The starting design is a 65-residue helical minibinder modelled against a Bola-like protein from Erysiphe. All structures and binding outcomes here are computational estimates, and none has been measured.

Target sequence: MQQHQLLQFGPCNLRNNSNRSTATITTDSEHENNTSSSSSTVPVLVPPEHLNAAEKKIFHHLVQELKPTSLDIQDISGGCGSTYAIEIVSHCFSGLTLVQQQKLVYVALRDMIKNWHGVRIQTSPP

Starting design: MDDELFKLIEIYNEIMFVASKYWLETEGEVDFDDLYRYVDRELREKLSDREFEIMKKVIIEFLKQ

Modelled complex:
Amino acid sequence: MQQHQLLQFGPCNLRNNSNRSTATITTDSEHENNTSSSSSTVPVLVPPEHLNAAEKKIFHHLVQELKPTSLDIQDISGGCGSTYAIEIVSHCFSGLTLVQQQKLVYVALRDMIKNWHGVRIQTSPP
Amino acid sequence: MDDELFKLIEIYNEIMFVASKYWLETEGEVDFDDLYRYVDRELREKLSDREFEIMKKVIIEFLKQ
């Protein structure tokens, strides 16, 4: 494989990649060597403090699913929680058309968009 | 930004949203005709004839593997 960069998370999409499963690591009750990447000060994406609870939930979900290098989320429905603007930069988007990039985001959001009235998505490879 | 470009971006986003929700709801079991007809029905009052040509191209690309 390559070097010891965060690229070792495997392909970001589809989640049928399970390199983690070969680790047979801790169960939930045993937290061992949690933050493996201390050697490379990988910037951990932290949700901005101004995000409301719904925005933070979406933020954390997209970080898990698509492992973005940049992510911004805003409720653009005036606080109603029905319409969001999402700007996301991820290595998963490299080599894909814009339509396919956004399709990956929609797949990641499949359980959340059922009650949404709209979403504006901007995607980019790094 | 040009107002016309902004409108095209908004229409593109609406097409993607409507198509994606339906495609996910049907678990990807729709073909071009089904998805196109659904999106056409949902957006017919919002799109000009030219924007429907864009919709066709988007749906074709959306369904590509």

The binder's first helix lies along a target helix and the strand beyond it. Its Tyr12 and Met16 cover the target's Val99 and Gln102, Phe17 sits between Tyr106 and the Trp116 to Val119 stretch, and Ser20, Lys21, Trp23 and Leu24 extend the contact toward Arg110 and Ile113. Binder Glu10 forms a salt bridge with target Arg120. From the third helix, Glu61 and Phe62 meet the target between Thr97 and Lys103. Each mutant is built from and compared with the baseline, the best design so far, and every substitution is in the binder.

What does M16D do, given that Met16 rests on the target's Val99, Gln102 and Tyr106? The mutant scores far below the baseline. Asp16 touches and hydrogen-bonds to Tyr106 but leaves the other two, and the binder shifts, losing the contact of Phe17 with Tyr106 and the hydrogen bond from Glu61 to Thr97. A short, charged side chain probably cannot replace methionine's nonpolar cover.

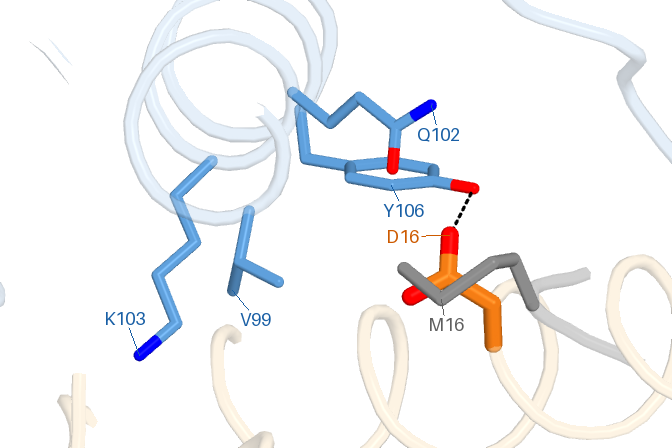
M16D is shown beside target Val99, Gln102, Lys103 and Tyr106, with the old side chain gray, the new one orange and the target's residues blue. In every panel, a dashed line is a polar contact in that particular model; the text follows the consensus of the predictions, so the two can differ.

How do Y12Q, K21L and W23Q fare together? Tyr12 lies against the target's Leu98, Val99 and Gln102, Lys21 touches Ile113 and hydrogen-bonds to the Trp116 backbone, and Trp23 covers Lys103 and Val107. This combination ranks far worse. Gln12 bonds to Gln102 but gives up Leu98, Leu21 keeps only Ile113, and Gln23 makes no lasting contact. Removing two aromatic rings plausibly costs packing, though no single substitution can be blamed.

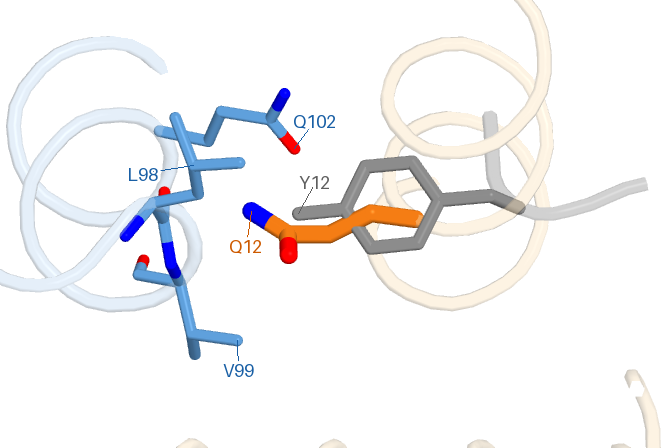
Y12Q is shown with target Leu98, Val99 and Gln102.

What follows from N13W, S20Y and F62K? Asn13 only grazes the target, Ser20 sits against its Tyr106, and Phe62 contacts its Val99 and Lys103. The set is expected to reduce affinity. Trp13 reaches Arg120 and Ile121, and Tyr20 bonds to Gln102, but Lys62 merely brushes Val99. The binder moves, Tyr12 and Met16 leave Val99, and the Glu10 salt bridge breaks. The new contacts seem to come at the expense of established ones.

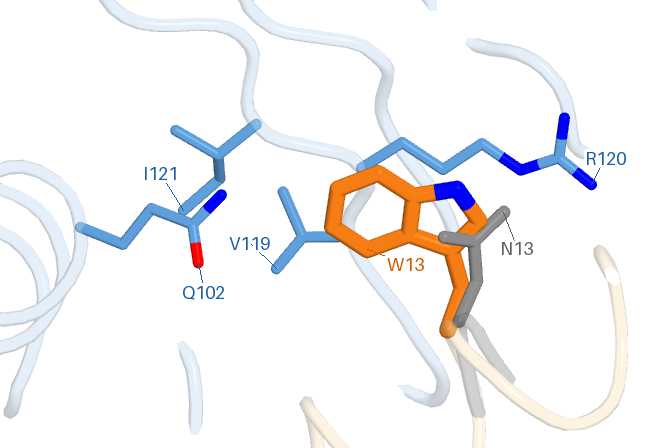
N13W is shown near target Gln102, Val119, Arg120 and Ile121, with the old binder laid onto the new pose.

What about F6M, K21G and L24V? Binder Phe6 has no stable contact, Lys21 meets the target's Ile113 and Trp116, and Leu24 lies across its Tyr106, Val107 and Arg110. The mutant ranks much worse than the baseline. Met6 stays off the interface, Gly21 loses its contacts, and Val24 no longer reaches Tyr106. Glycine and valine also favor helices less than the residues they replace, which may add to the cost.

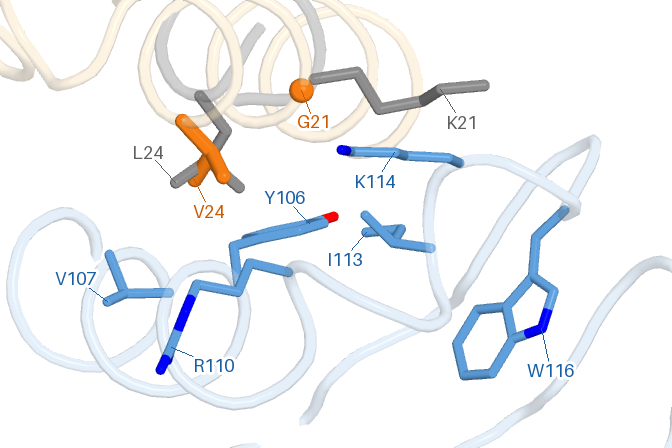
L24V and K21G are shown with target Tyr106, Val107, Arg110, Ile113, Lys114 and Trp116.

How does the design respond to Y12F and F62L? Tyr12 covers the target's Leu98, Val99 and Gln102, while Phe62 touches Val99 and Lys103. The pair scores above the baseline and is carried forward. Phe12 keeps the same partners without a hydroxyl. Leu62 retains its packing and backbone hydrogen bond with Lys103, and binder Val58 now touches Val99 in its place. New hydrogen bonds link binder Asn13 to the Ile121 backbone and the binder's Lys64 backbone to Lys103. The helices may settle more closely, but the two substitutions cannot be credited separately.

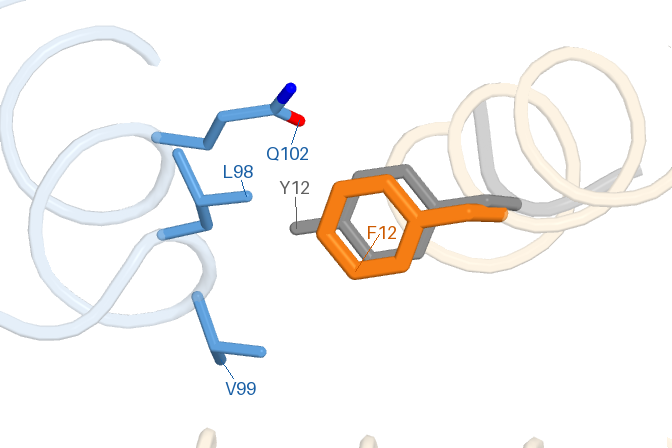
Y12F is shown with target Leu98, Val99 and Gln102.

Does Q65N matter, at a terminal glutamine that just skims the target's Lys103? The mutant ranks about level, so the baseline stands. Asn65 skims the same residue, and shortening so peripheral an amide appears to change little.

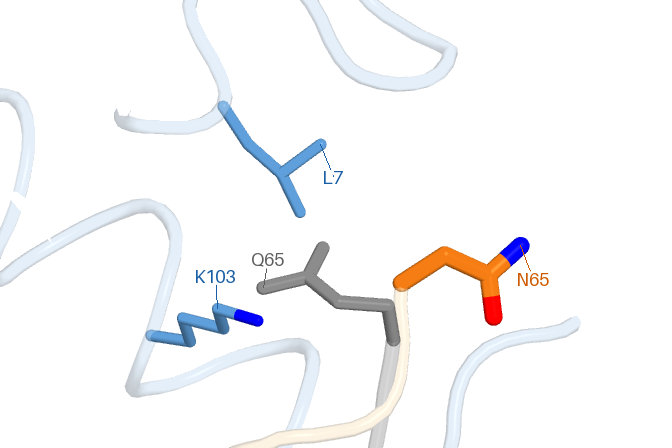
Q65N is shown near target Leu7 and Lys103.

What happens with F17V and L62M? Phe17 now contacts the target's Tyr106, Ile113 and Trp116 through Val119, and Leu62 rests on Lys103. These substitutions are expected to reduce affinity sharply. No reliable binding arrangement emerges, so the new contacts are unknown. Valine is probably too small for the space the ring fills, although Met62 may contribute.

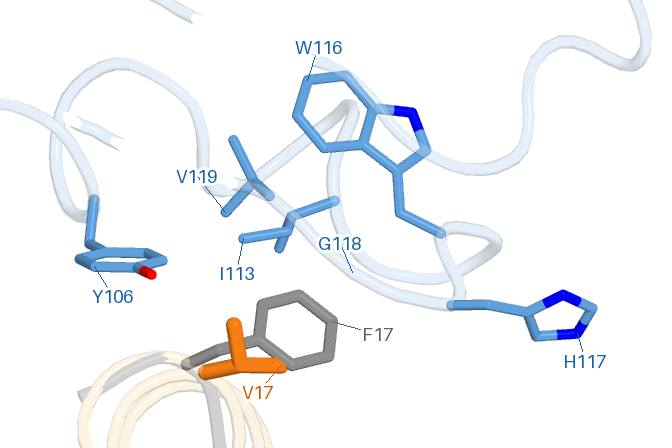
F17V is shown with target Tyr106, Ile113 and Trp116 through Val119, with the mutant laid onto the earlier design's pose.

Where do R37E, E45D and R50K leave the design, when none of the original residues holds a contact with the target? It scores about the same, and the baseline is kept. The replacements also stay clear of the target, which likely explains why even a charge reversal is tolerated.

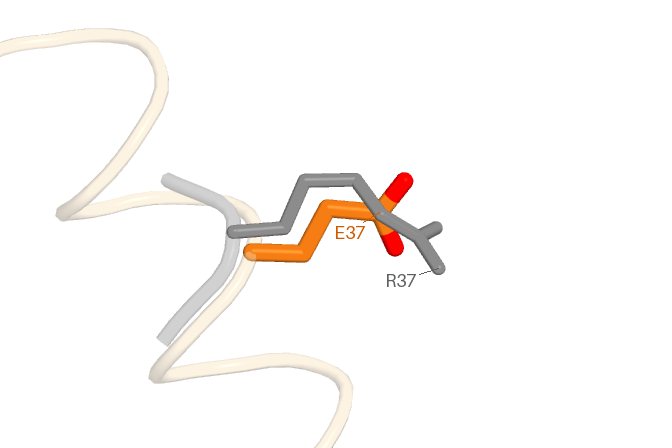
R37E is shown, with no target residue close enough to draw.

How do M16Y, K21Y and E61L compare? Met16 lies on the target's Val99, Gln102 and Tyr106, Lys21 bonds to the backbone of Lys114 and Trp116, and Glu61 bonds to Thr97 while touching Val99 and Gln100. The mutant falls far below the baseline in score, and its placement on the target is uncertain. Two bulky rings and the removal of hydrogen-bonding groups could each play a part.

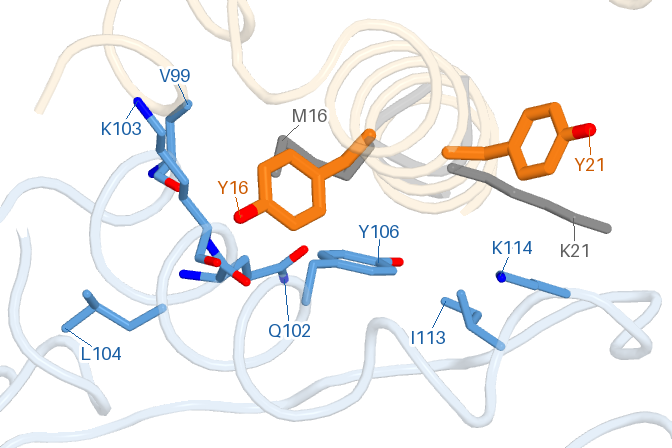
M16Y and K21Y are shown near target Val99, Gln102, Lys103, Tyr106, Ile113 and Lys114, with the mutant laid onto the earlier design's pose.

What does K21M do alone, replacing the lysine that touches the target's Lys114 and bonds to its loop backbone? The ranking is essentially unchanged, and Lys21 stays. Met21 gives up the hydrogen bonds but lies along Ile113 and Lys114, while binder Phe17 loses touch with Trp116. Packing by a long, flexible side chain can apparently stand in for those bonds.

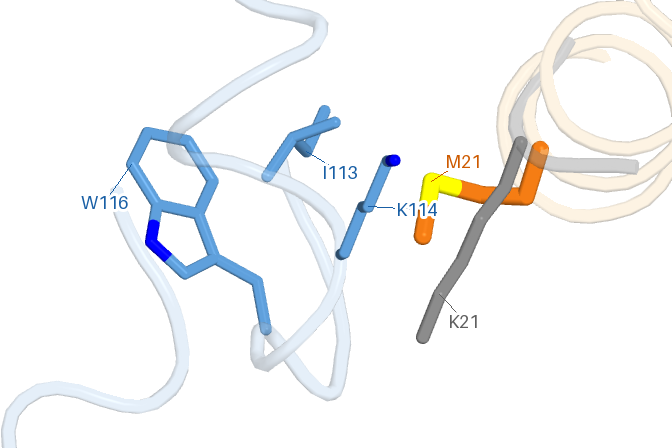
K21M is shown with target Ile113, Lys114 and Trp116.

And E61L alone, where Glu61 bonds to the target's Thr97 and touches Val99 and Gln100? This mutant ranks worse. Leu61 keeps only Val99, and binder Val58 loses its contact there. The polar start of the target helix seems to favor a hydrogen-bond acceptor over extra hydrophobicity.

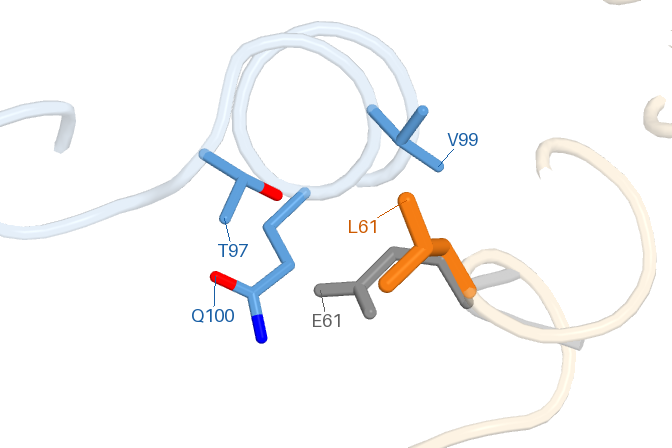
E61L is shown with target Thr97, Val99 and Gln100.

What comes of K21A with L62F, given that Lys21 holds the target's loop at Lys114 and Trp116, and Leu62 meets Lys103? Affinity is expected to drop. Ala21 hardly reaches Ile113. Phe62 regains Val99, but the Val58 contact with Val99 and the Lys64 bond to Lys103 disappear. Both arrived in the mutant that introduced Leu62, hinting that leucine fits better, though the shortened residue 21 could also explain the result.

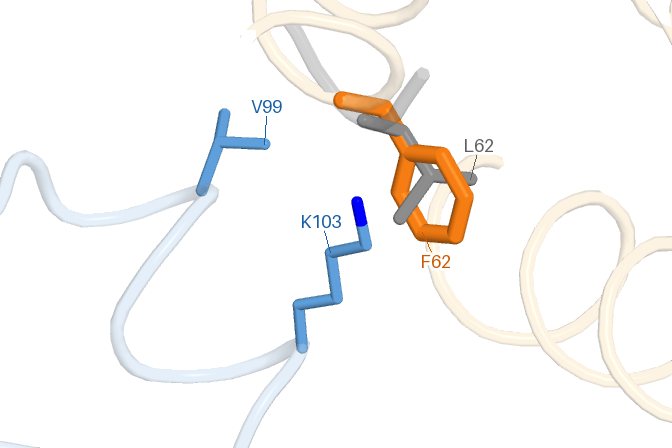
L62F is shown with target Val99 and Lys103.

How does the combination F12L, F17L and K21Y score? Phe12 covers the target's Leu98, Val99 and Gln102, Phe17 spans Tyr106 to Val119, and Lys21 bonds to the loop backbone. It scores far below the baseline. Both leucines make only glancing contact, and Tyr21 touches just Ile113. Hydrophobic character alone seems insufficient without the right size and shape.

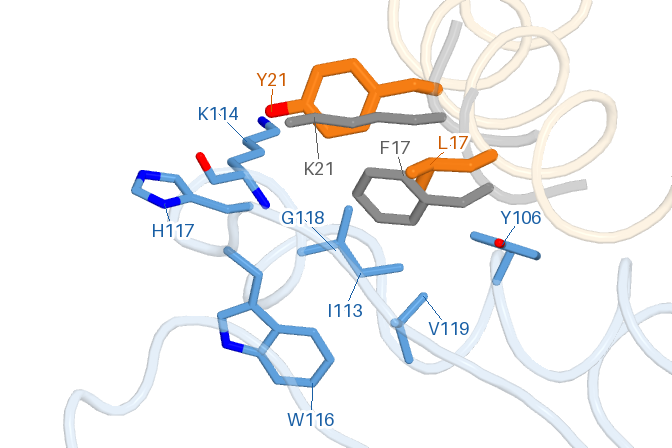
F17L and K21Y are shown with target Tyr106, Ile113, Lys114 and Trp116 through Val119.

What is the effect of D2S, F6K and Q65N? Binder Asp2 and Phe6 have no persistent target contact, and Gln65 brushes the target's Lys103. The mutant ranks better and becomes the baseline. Ser2 and Lys6 remain off the interface, and Asn65 grazes the target's Leu6, so contacts do not explain the gain. Q65N made no difference alone, which points tentatively to the other two or to the combination.

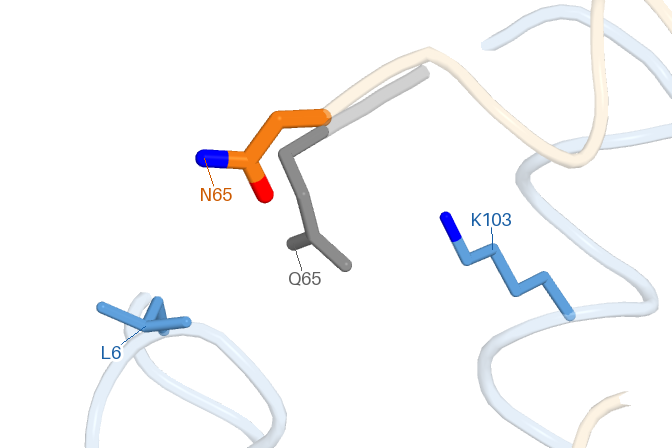
Q65N is shown near target Leu6 and Lys103.

What about I15T, at a first-helix isoleucine with no regular target contact? It is expected to enhance affinity, and it joins the baseline. Thr15 does not engage the target either, and the design even loses the Asn13 bond to target Ile121 and the Val58 contact with target Val99. The contacts offer no reason for the improvement.

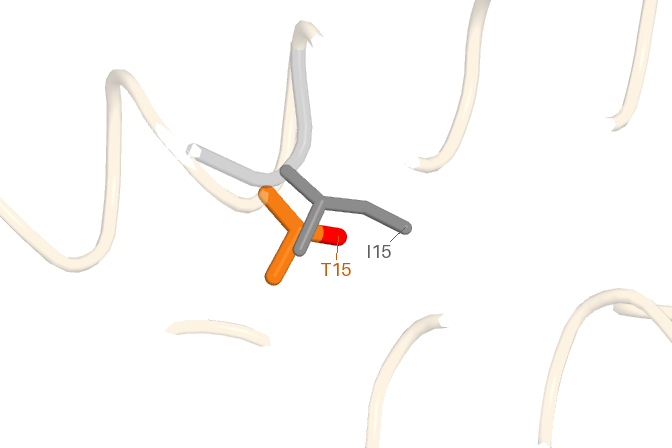
I15T is shown, with no target residue near enough to draw.

How does K21Y fare by itself, now that Lys21 lies along the target's Ile113 and Lys114 and bonds to the backbone of Lys114 and Trp116? It scores below the baseline. Tyr21 retains only Ile113. Methionine also lacked the hydrogen bonds but kept Lys114, so the stiff ring probably follows this loop less well than a flexible chain.

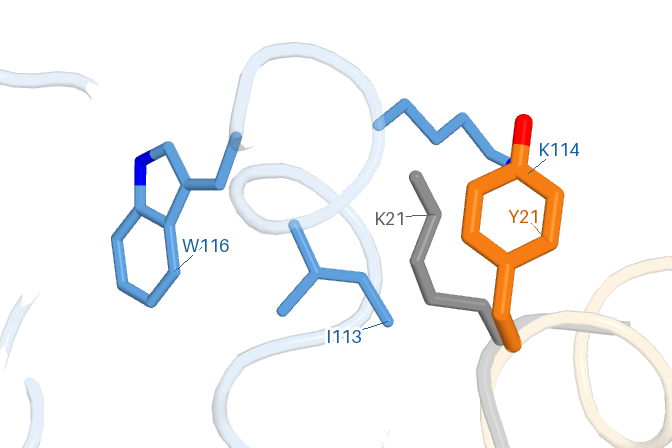
K21Y is shown with target Ile113, Lys114 and Trp116.

What happens when F12L accompanies F17R? Phe12 rests on the target's Leu98 and Val99, and Phe17 on Tyr106, Ile113 and His117 through Val119. A large loss of affinity is predicted. Leu12 keeps both partners, whereas Arg17 only skims Tyr106 and Val119, and binder Leu24 parts from Val107. The likelier cause is a charged group at position 17, where a nonpolar ring fitted.

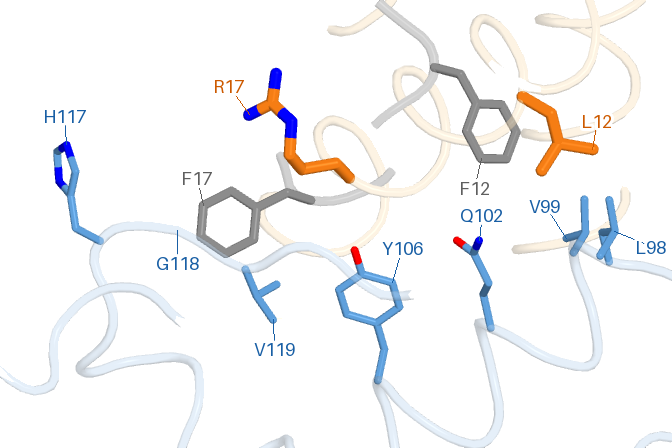
F17R and F12L are shown with target Leu98, Val99, Gln102, Tyr106, His117, Gly118 and Val119.

How do F12M and S20Y rank, with Phe12 on the target's Leu98 and Val99 and Ser20 against its Tyr106? They rank worse than the baseline. Met12 keeps only Leu98. Tyr20 adds Arg110, but binder Trp23 leaves Lys103 and Val107, and Leu24 leaves Tyr106. A large ring at position 20 may push its neighbors out of place, though it is never tested alone.

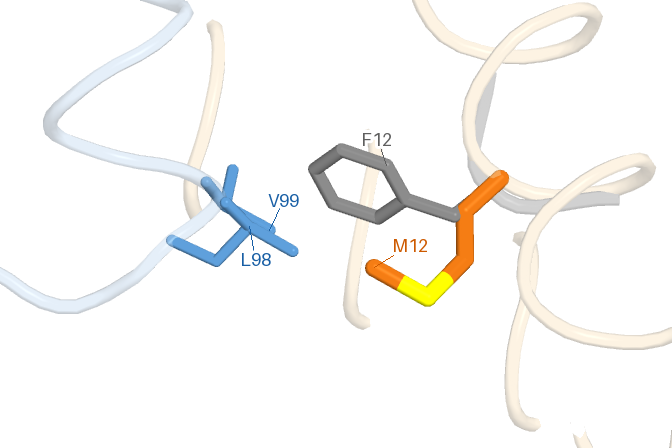
F12M is shown with target Leu98 and Val99, with the old binder laid onto the new pose.

The best design overall carries D2S, F6K, Y12F, I15T, F62L and Q65N. It ranks far better than the start, and its interface is predicted with confidence.

Final design: MSDELKKLIEIFNETMFVASKYWLETEGEVDFDDLYRYVDRELREKLSDREFEIMKKVIIELLKN

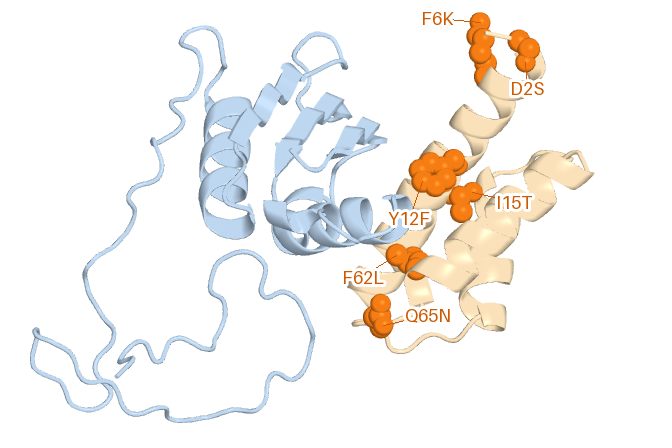
The whole final complex is shown with the target pale blue, the binder pale orange and the side chains that differ from the start as orange spheres.

Against this target, the predictions favor a largely nonpolar helix face: binder Phe12 over target Leu98 and Val99, Met16 across Val99, Gln102 and Tyr106, and Phe17 between Tyr106 and the His117 to Val119 stretch. A small Ser20 appears to leave room for Trp23 on Lys103 and Val107, and for Leu24 on Tyr106, Val107 and Arg110. Binder position 21 suits a long, flexible lysine or methionine along target Ile113 and Lys114. On the third helix, the predictions favor Glu61 bonding to target Thr97 and, less certainly, Leu62 beside Lys103.

They disfavor aspartate at binder position 16, tyrosine at 21 and leucine at 61. Mutants that replace Phe17, enlarge Ser20 or shrink Trp23 or Leu24 also rank worse, though always with other substitutions present. Some predicted gains come from outside the interface, for reasons the contacts do not reveal, so the clearest guidance is to preserve the close packing around the target's Val99 and Tyr106.